# Nanobody variants against the formate dehydrogenase F4B subunit

The target is the formate dehydrogenase F4B subunit from Rhodobacterales.

Target sequence: MMALIEALVADHPDALSPLGAGLMTAAHLGIAHDSRSFARKFGLAHALVLRECTLLAHEHDLLTVESRGDKSQRLFYQLSDTGRATVERACDDTDTNAHLSAAGSAKEYAS

Starting nanobody, numbered sequentially along the chain: QVQLQESGGGLVQAGGSLRLSCTTSGRTSSAFEISWFRQAPGEEREFVGAIVLKDDFTYYADSVKGRFTISRDNAKNTFYLQMNSLKTEDTAVYYCAARARAGDTPGEGADYWGQGTQVTVSS

Predicted complex (target, then binder):
Amino acid sequence: MMALIEALVADHPDALSPLGAGLMTAAHLGIAHDSRSFARKFGLAHALVLRECTLLAHEHDLLTVESRGDKSQRLFYQLSDTGRATVERACDDTDTNAHLSAAGSAKEYAS
Amino acid sequence: QVQLQESGGGLVQAGGSLRLSCTTSGRTSSAFEISWFRQAPGEEREFVGAIVLKDDFTYYADSVKGRFTISRDNAKNTFYLQMNSLKTEDTAVYYCAARARAGDTPGEGADYWGQGTQVTVSS
Repeated sequence: MMALIEALVADHPDALSPLGAGLMTAAHLGIAHDSRSFARKFGLAHALVLRECTLLAHEHDLLTVESRGDKSQRLFYQLSDTGRATVERACDDTDTNAHLSAAGSAKEYAS
Repeated sequence: QVQLQESGGGLVQAGGSLRLSCTTSGRTSSAFEISWFRQAPGEEREFVGAIVLKDDFTYYADSVKGRFTISRDNAKNTFYLQMNSLKTEDTAVYYCAARARAGDTPGEGADYWGQGTQVTVSS
């Protein structure tokens, strides 16, 4: 989980904070698909999670809001198509970077 | 560029109500969210609530949920924070802010800030 979060932030520093990457990772792994559950599981204020969900959905198109809860303000969401592709690219980069960390650095430097 | 000006602060008794206004100008279409924050002396700035401009979705910090309501009047380019059932702990400088597309850390604040308006709730 942490390796994927770090890869997402590194790949998308202008769009993703650690909180945003955590939301996407948790959705990818099936850990949480709503703002209240995520906030409870990670010990965060629900309003802060809501602010990040709205950023990811409305500014970056990385989440799709499926529904809103009643008076609880809970957002139910999934990764958008773009969000899924973003996470899958970061998964591939994490795996590739682990195998190529020493050799990849040498290749980039030599080119 | 979003320019923001708060008004409507003042002294009110506990249990009372007050409505703050945030008049916006400039490129509000570049913002996706208008928020209210507050800061009491010696404390960190606290998120109060927000309205998402695309669909008018509102959400609030747990400490004010059910007591505070955000609304907008597009004809006046104005956003309101209606504060009901006020408590002494609501005493703070209140800021409105606009959040635009930026790489800022979430939960900390917005790209553009108003000057603040003092709300004092006496017991």

All structures and outcomes here are predicted by models, and none has been checked by experiment.

Round 1. Glu33Gly removes an acidic side chain from CDR1 of the starting design, which is the first template and has no reliable placement on the target. The variant ranks lower and is dropped. It also lacks a dependable pose, so contacts cannot explain the loss.

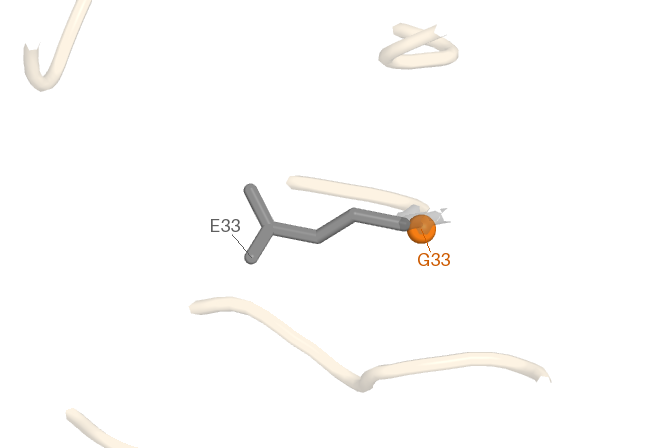
Glu33Gly, with the old binder overlaid on the new pose: the old side chain is gray, the new one orange, and target residues, blue in close-ups, are too distant to draw. Only one of the repeated predictions is pictured each time, with dashes for its possible hydrogen bonds; the text counts only contacts that most of the models share.

Round 2. Glu33Gln keeps the size of the same residue, whose partners are unknown, but removes its charge. Predicted affinity falls, and Glu33 stays. The pose remains uncertain, though both results suggest that the negative charge is useful.

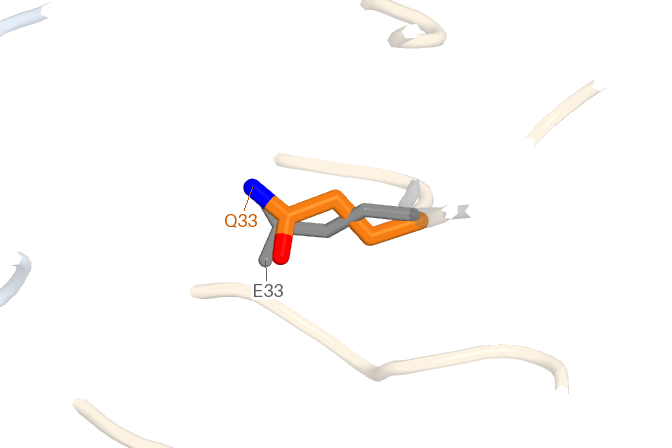
Glu33Gln, with the old binder overlaid on the new pose and no target residue near enough to draw.

Round 3. Glu108Tyr puts an aromatic ring in CDR3, replacing an acid with no assignable contacts. Predicted affinity rises sharply, and the variant becomes the template. A defined pose appears, with Tyr108 lying against target Leu48 and Arg51 and hydrogen bonding to the Leu48 backbone. The ring probably covers this helical surface better than a carboxylate can, while its hydroxyl fixes the orientation.

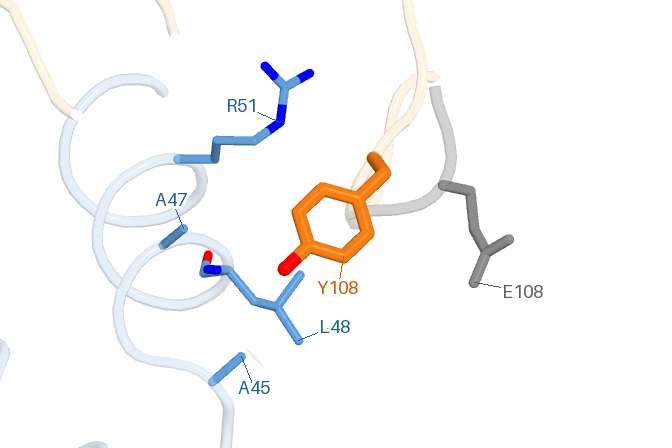
Glu108Tyr with target Ala45, Ala47, Leu48 and Arg51.

Round 4. Ala31Ile and Phe32Tyr in CDR1 accompany Ala102Gly in CDR3. Ala31 has no steady partner, Phe32 rests on target Leu55 and Glu59, and Ala102 grazes Glu59. The combination ranks higher, and all three mutations carry forward. Tyr32 meets target His58 and Glu59 and hydrogen bonds to the latter, while Ile31 and Gly102 gain no contacts. Elsewhere, the binder's Asp55 gains a backbone hydrogen bond with target Arg68, Phe57 reaches target Leu50, and Arg99 bonds to target Thr54. The interface seems to settle more closely, but no single mutation can take the credit.

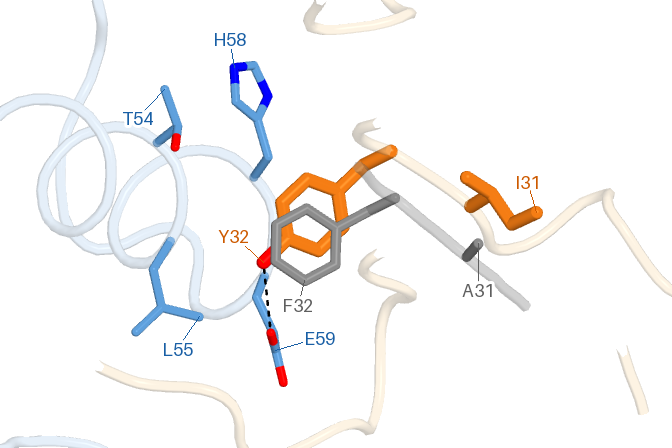
Phe32Tyr and Ala31Ile with target Thr54, Leu55, His58 and Glu59.

Round 5. Val52His enlarges a CDR2 residue that sits against target Thr54 and His58. Predicted affinity falls, so the template keeps valine. His52 retains both contacts and adds a hydrogen bond to target Glu59, and new salt bridges form elsewhere. However, the binder's Tyr32 loses its His58 contact and Glu59 bond, and its Glu33 loses a bond to Thr54. Histidine may compete with Tyr32 for the same patch.

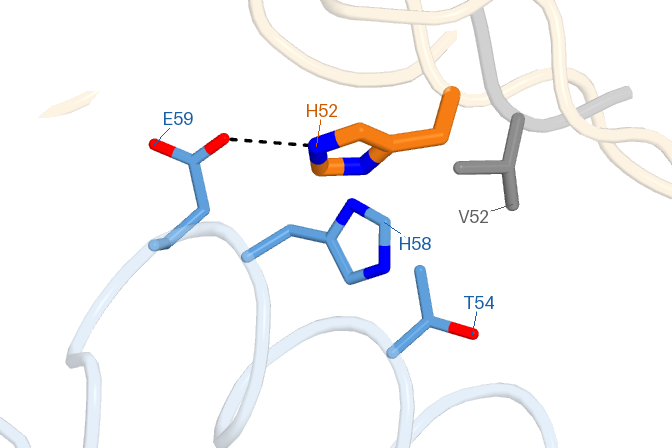
Val52His with target Thr54, His58 and Glu59.

Round 6. Tyr32Ile is paired with Ala100Leu in CDR3. Tyr32 contacts target His58 and bonds to Glu59, which the binder's Ala100 only brushes. The pair ranks far lower and is discarded. No reliable pose remains, perhaps because the ring is lost, because leucine crowds the loop, or both.

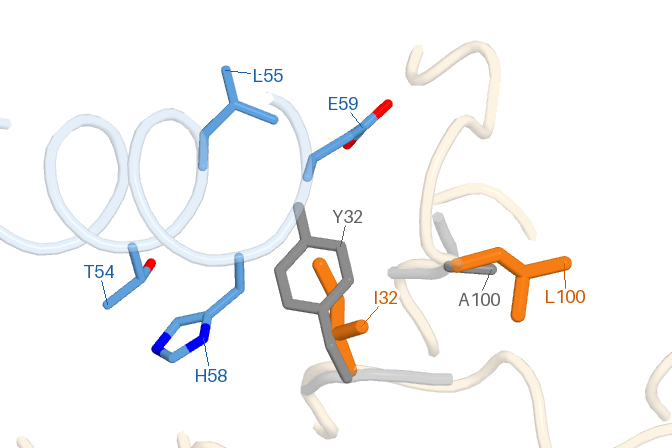
Tyr32Ile and Ala100Leu overlaid on the earlier pose, with target Thr54, Leu55, His58 and Glu59.

Round 7. Phe57Glu and Thr58Tyr alter CDR2, and Arg101Pro alters CDR3. Phe57 nestles among target Leu50, Arg68, Gln73 and Leu75; Thr58 has no steady partner; Arg101 skims target His58 and Glu59. Predicted affinity falls steeply, leaving the template as it is. The variant cannot be placed with confidence. A charge beside two leucines is a plausible cause, though the other mutations may contribute.

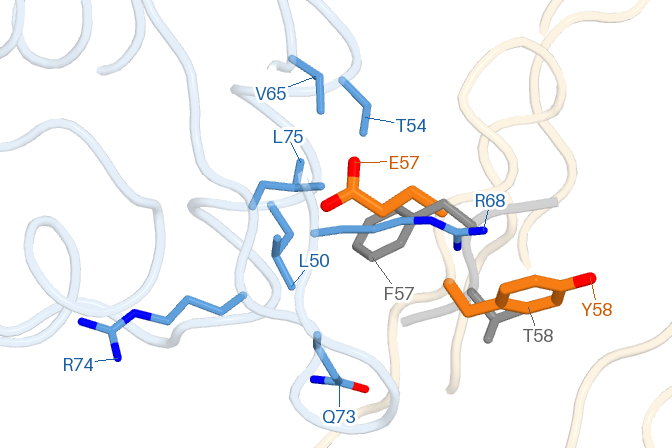
Phe57Glu and Thr58Tyr overlaid on the earlier pose, with target residues including Leu50, Arg68, Gln73 and Leu75.

Round 8. Tyr32Phe removes the hydroxyl from the residue that touches target His58 and bonds to Glu59. The ranking is about the same, and the template keeps tyrosine. Phe32 spreads over target Thr54, Leu55, His58 and Glu59, while the binder's Glu33 and Arg99 lose their bonds to Thr54. Broader packing may offset the lost bonds, which suggests that the hydroxyl alone does not explain round 4.

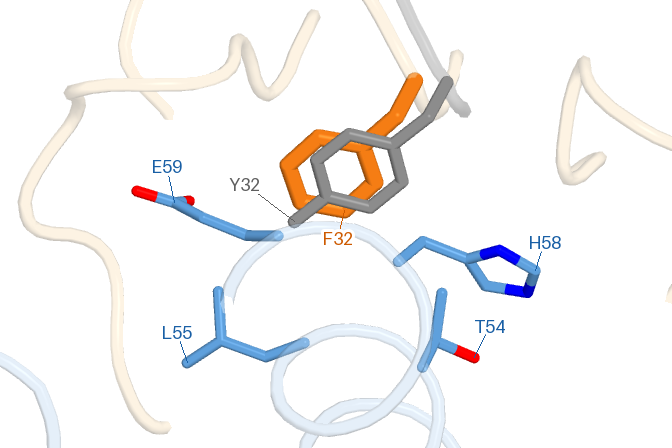
Tyr32Phe with target Thr54, Leu55, His58 and Glu59.

Round 9. Asp56Ile, Phe57Ile and Tyr59Ala all lie in CDR2. Asp56 grazes target Arg68, Phe57 occupies the patch around target Leu50 and Leu75, and Tyr59 leans on target Leu50, Arg51 and Gln73. Predicted affinity holds roughly level, and the template stands. In a shifted pose, Ile56 has no steady partner, Ile57 meets target Thr54 and His58, and Ala59 keeps only Leu50. The binder's Phe47 now reaches target Leu48 and its Asp55 bonds to His58, which may compensate for losses that include Tyr32's bond to target Glu59.

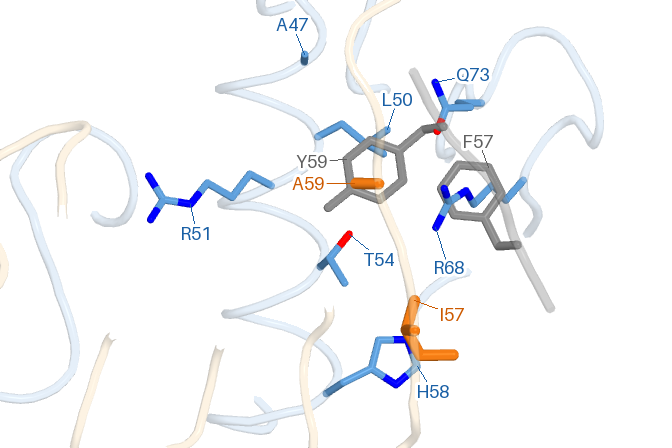
Tyr59Ala and Phe57Ile with target residues including Leu50, Arg51, Thr54, His58 and Gln73.

Round 10. Tyr32Ser keeps a hydroxyl but removes the ring lying on target His58 and Glu59. This variant ranks far lower and is set aside. Ser32 still bonds to Glu59, yet its packing is gone, and the binder's Glu33, Val52 and Asp55 also lose interactions. Taken with round 8, this points to the ring as the important part of Tyr32.

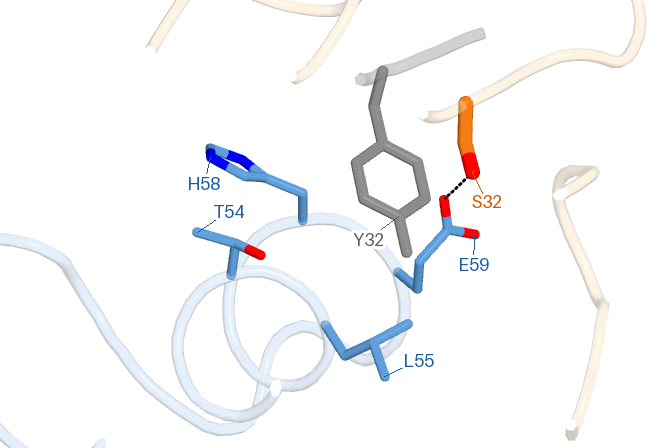
Tyr32Ser with target Thr54, Leu55, His58 and Glu59.

Round 11. Phe57Met comes with Arg99Thr and Gly102Arg in CDR3. Phe57 touches target Leu50, Arg68, Gln73 and Leu75, and Gly102 brushes target Glu59. Arg99 lies against target Arg51 despite their like charges, bonding to its backbone and to target Thr54. Predicted affinity falls heavily, and none of the mutations is kept. With no dependable pose, the loss of the ring, the shorter residue 99 and the bulk at 102 all remain possible causes.

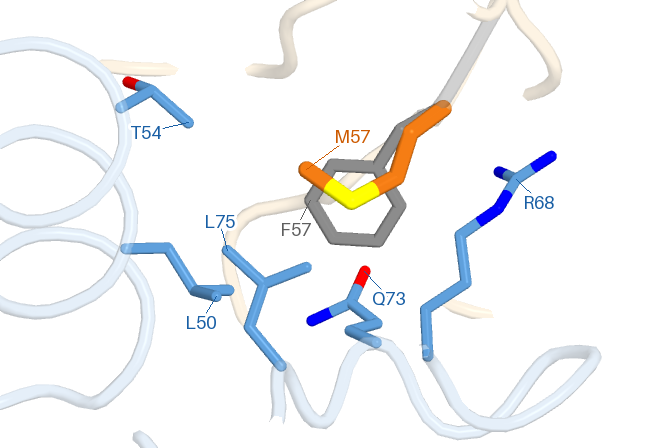
Phe57Met overlaid on the earlier pose, with target Leu50, Thr54, Arg68, Gln73 and Leu75.

Round 12. Arg99Asn puts a short, neutral amide in place of the residue bonded to target Arg51 and Thr54. It ranks about level with the template, which keeps arginine. Asn99 bonds to Thr54 in a different pose. Relief of charge repulsion may balance the lost Arg51 contacts, although the altered pose makes this uncertain.

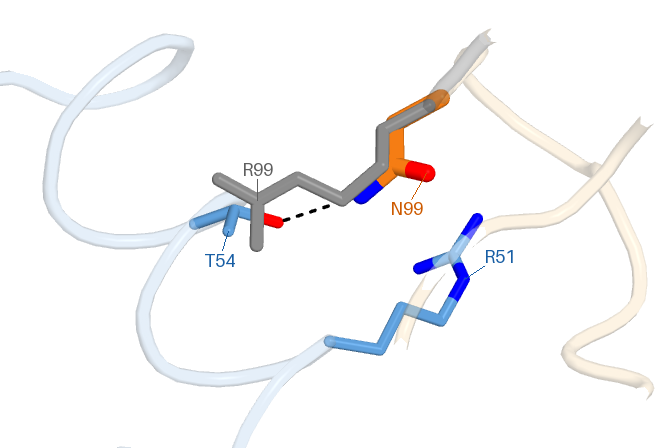
Arg99Asn, with the old binder overlaid on the new pose, beside target Arg51 and Thr54.

Round 13. Arg99Gln and Gly107Val change two CDR3 partners of target Arg51, with Gly107 engaging it through a backbone hydrogen bond. There is a large fall in predicted affinity, and the template is unchanged. The pose becomes unreliable. Since position 99 tolerates another amide, valine is the likelier cause, perhaps by distorting the loop, but it is not tested alone.

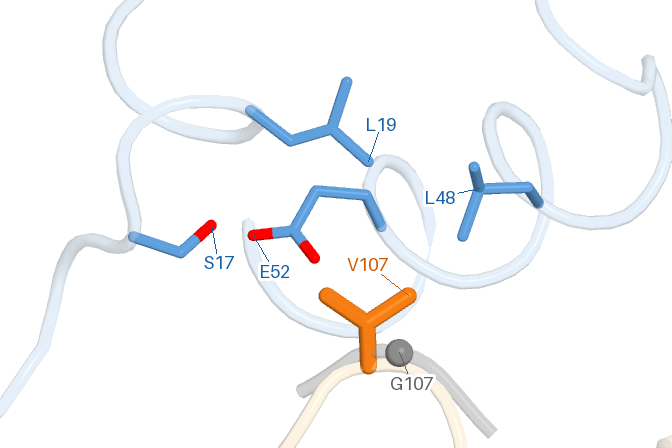
Gly107Val with target Ser17, Leu19, Leu48 and Glu52.

Round 14. Arg101Thr and Pro106His both lie in CDR3, where Arg101 skims target His58 and Glu59 and Pro106 rests on target Ser17. The pair ranks far higher and becomes the template. Thr101 sits against Glu59. His106 fits among target Leu16, Ser17, Glu52 and Leu55, hydrogen bonding to Glu52 and the backbone of target Asp14. The binder's Asp104 also reaches target Asp14 and His60, although bonds to target Thr54 are lost. Histidine plausibly anchors CDR3 between a target loop and helix, but its share cannot be separated from threonine's.

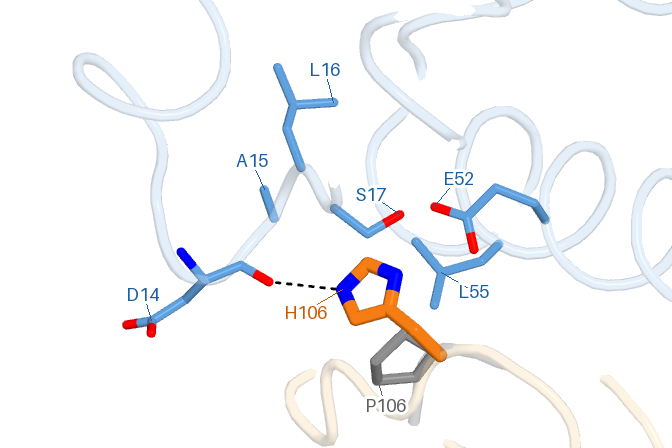
Pro106His with target Asp14, Ala15, Leu16, Ser17, Glu52 and Leu55.

Round 15. Asp55Glu and Phe57Ile in CDR2 join Gly103Leu in CDR3. Asp55 holds target Arg68 by a salt bridge and a backbone hydrogen bond, Phe57 covers the adjoining leucine patch, and Gly103 makes a backbone bond with target Glu59. Predicted affinity falls sharply, so the template stays. No trustworthy pose emerges. Ile57 is tolerated in round 9's different setting, so the longer acid or the lost glycine may matter more.

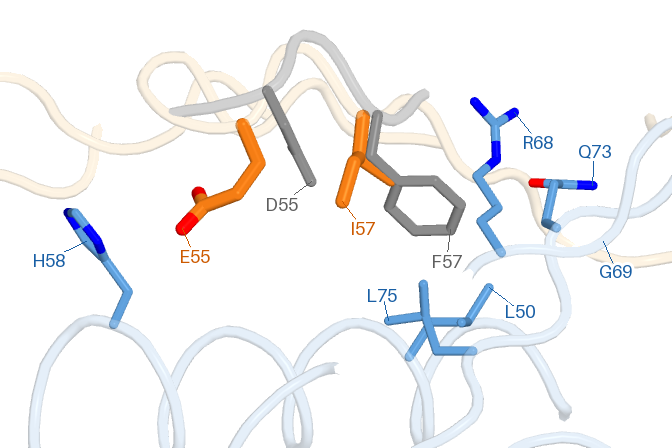
Phe57Ile and Asp55Glu overlaid on the earlier pose, with target residues including Leu50, Arg68, Gln73 and Leu75.

Round 16. Asp104Lys reverses a CDR3 charge, and Tyr108Val shrinks the residue lying on target Leu48 and Arg51. Asp104 touches target Asp14, bonds to target His60 and makes a backbone bond with the like-charged target Glu59. The variant ranks far lower and is dropped. Lys104 forms a salt bridge with Asp14, but Val108 keeps only its Leu48 packing, and the binder's Tyr32 and Gly103 lose their bonds to Glu59. Given round 3, losing tyrosine is probably costly, though lysine may contribute.

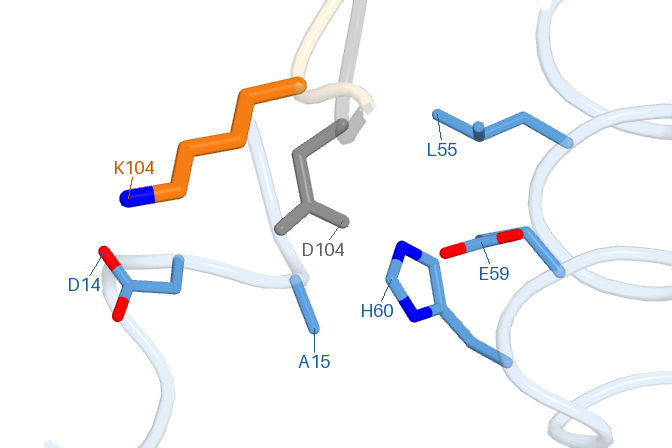
Asp104Lys with target Asp14, Ala15, Leu55, Glu59 and His60.

The best design is the round 14 template, carrying Ala31Ile, Phe32Tyr, Arg101Thr, Ala102Gly, Pro106His and Glu108Tyr. It ranks far higher than the start and has a confidently predicted interface.

Final sequence: QVQLQESGGGLVQAGGSLRLSCTTSGRTSSIYEISWFRQAPGEEREFVGAIVLKDDFTYYADSVKGRFTISRDNAKNTFYLQMNSLKTEDTAVYYCAARATGGDTHGYGADYWGQGTQVTVSS

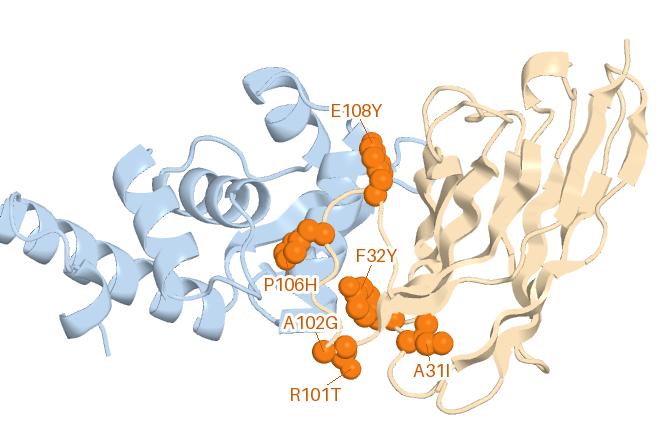
The final complex, with the target pale blue, the binder pale orange and side chains that differ from the start as orange spheres.

The predictions favor a binder that lays aromatic rings along the target's helical stretch from Leu48 to Glu59. The clearest evidence is for tyrosine at binder position 108, against target Leu48 and Arg51, and for tyrosine or phenylalanine at 32, against target His58 and Glu59. His106 and Thr101 are favored as a pair, with histidine supplying both packing and hydrogen bonds. Binder position 33 prefers glutamate, possibly for the salt bridge to target Arg51 seen in the final model, and 52 prefers compact valine to histidine. In CDR2, Asp55 pairs with target Arg68 while Phe57 and Tyr59 cover target Leu50 and Gln73, although smaller hydrophobic residues there can rank similarly in a shifted pose. Binder position 99 accepts arginine or asparagine.

The predictions disfavor removing the ring at 32 or the charge at 33. With less certainty, because these mutations come in groups, they also argue against valine at 108, an acid at 57, and bulky replacements for the binder's Gly102, Gly103 and Gly107, which make backbone hydrogen bonds with target Glu59 or Arg51.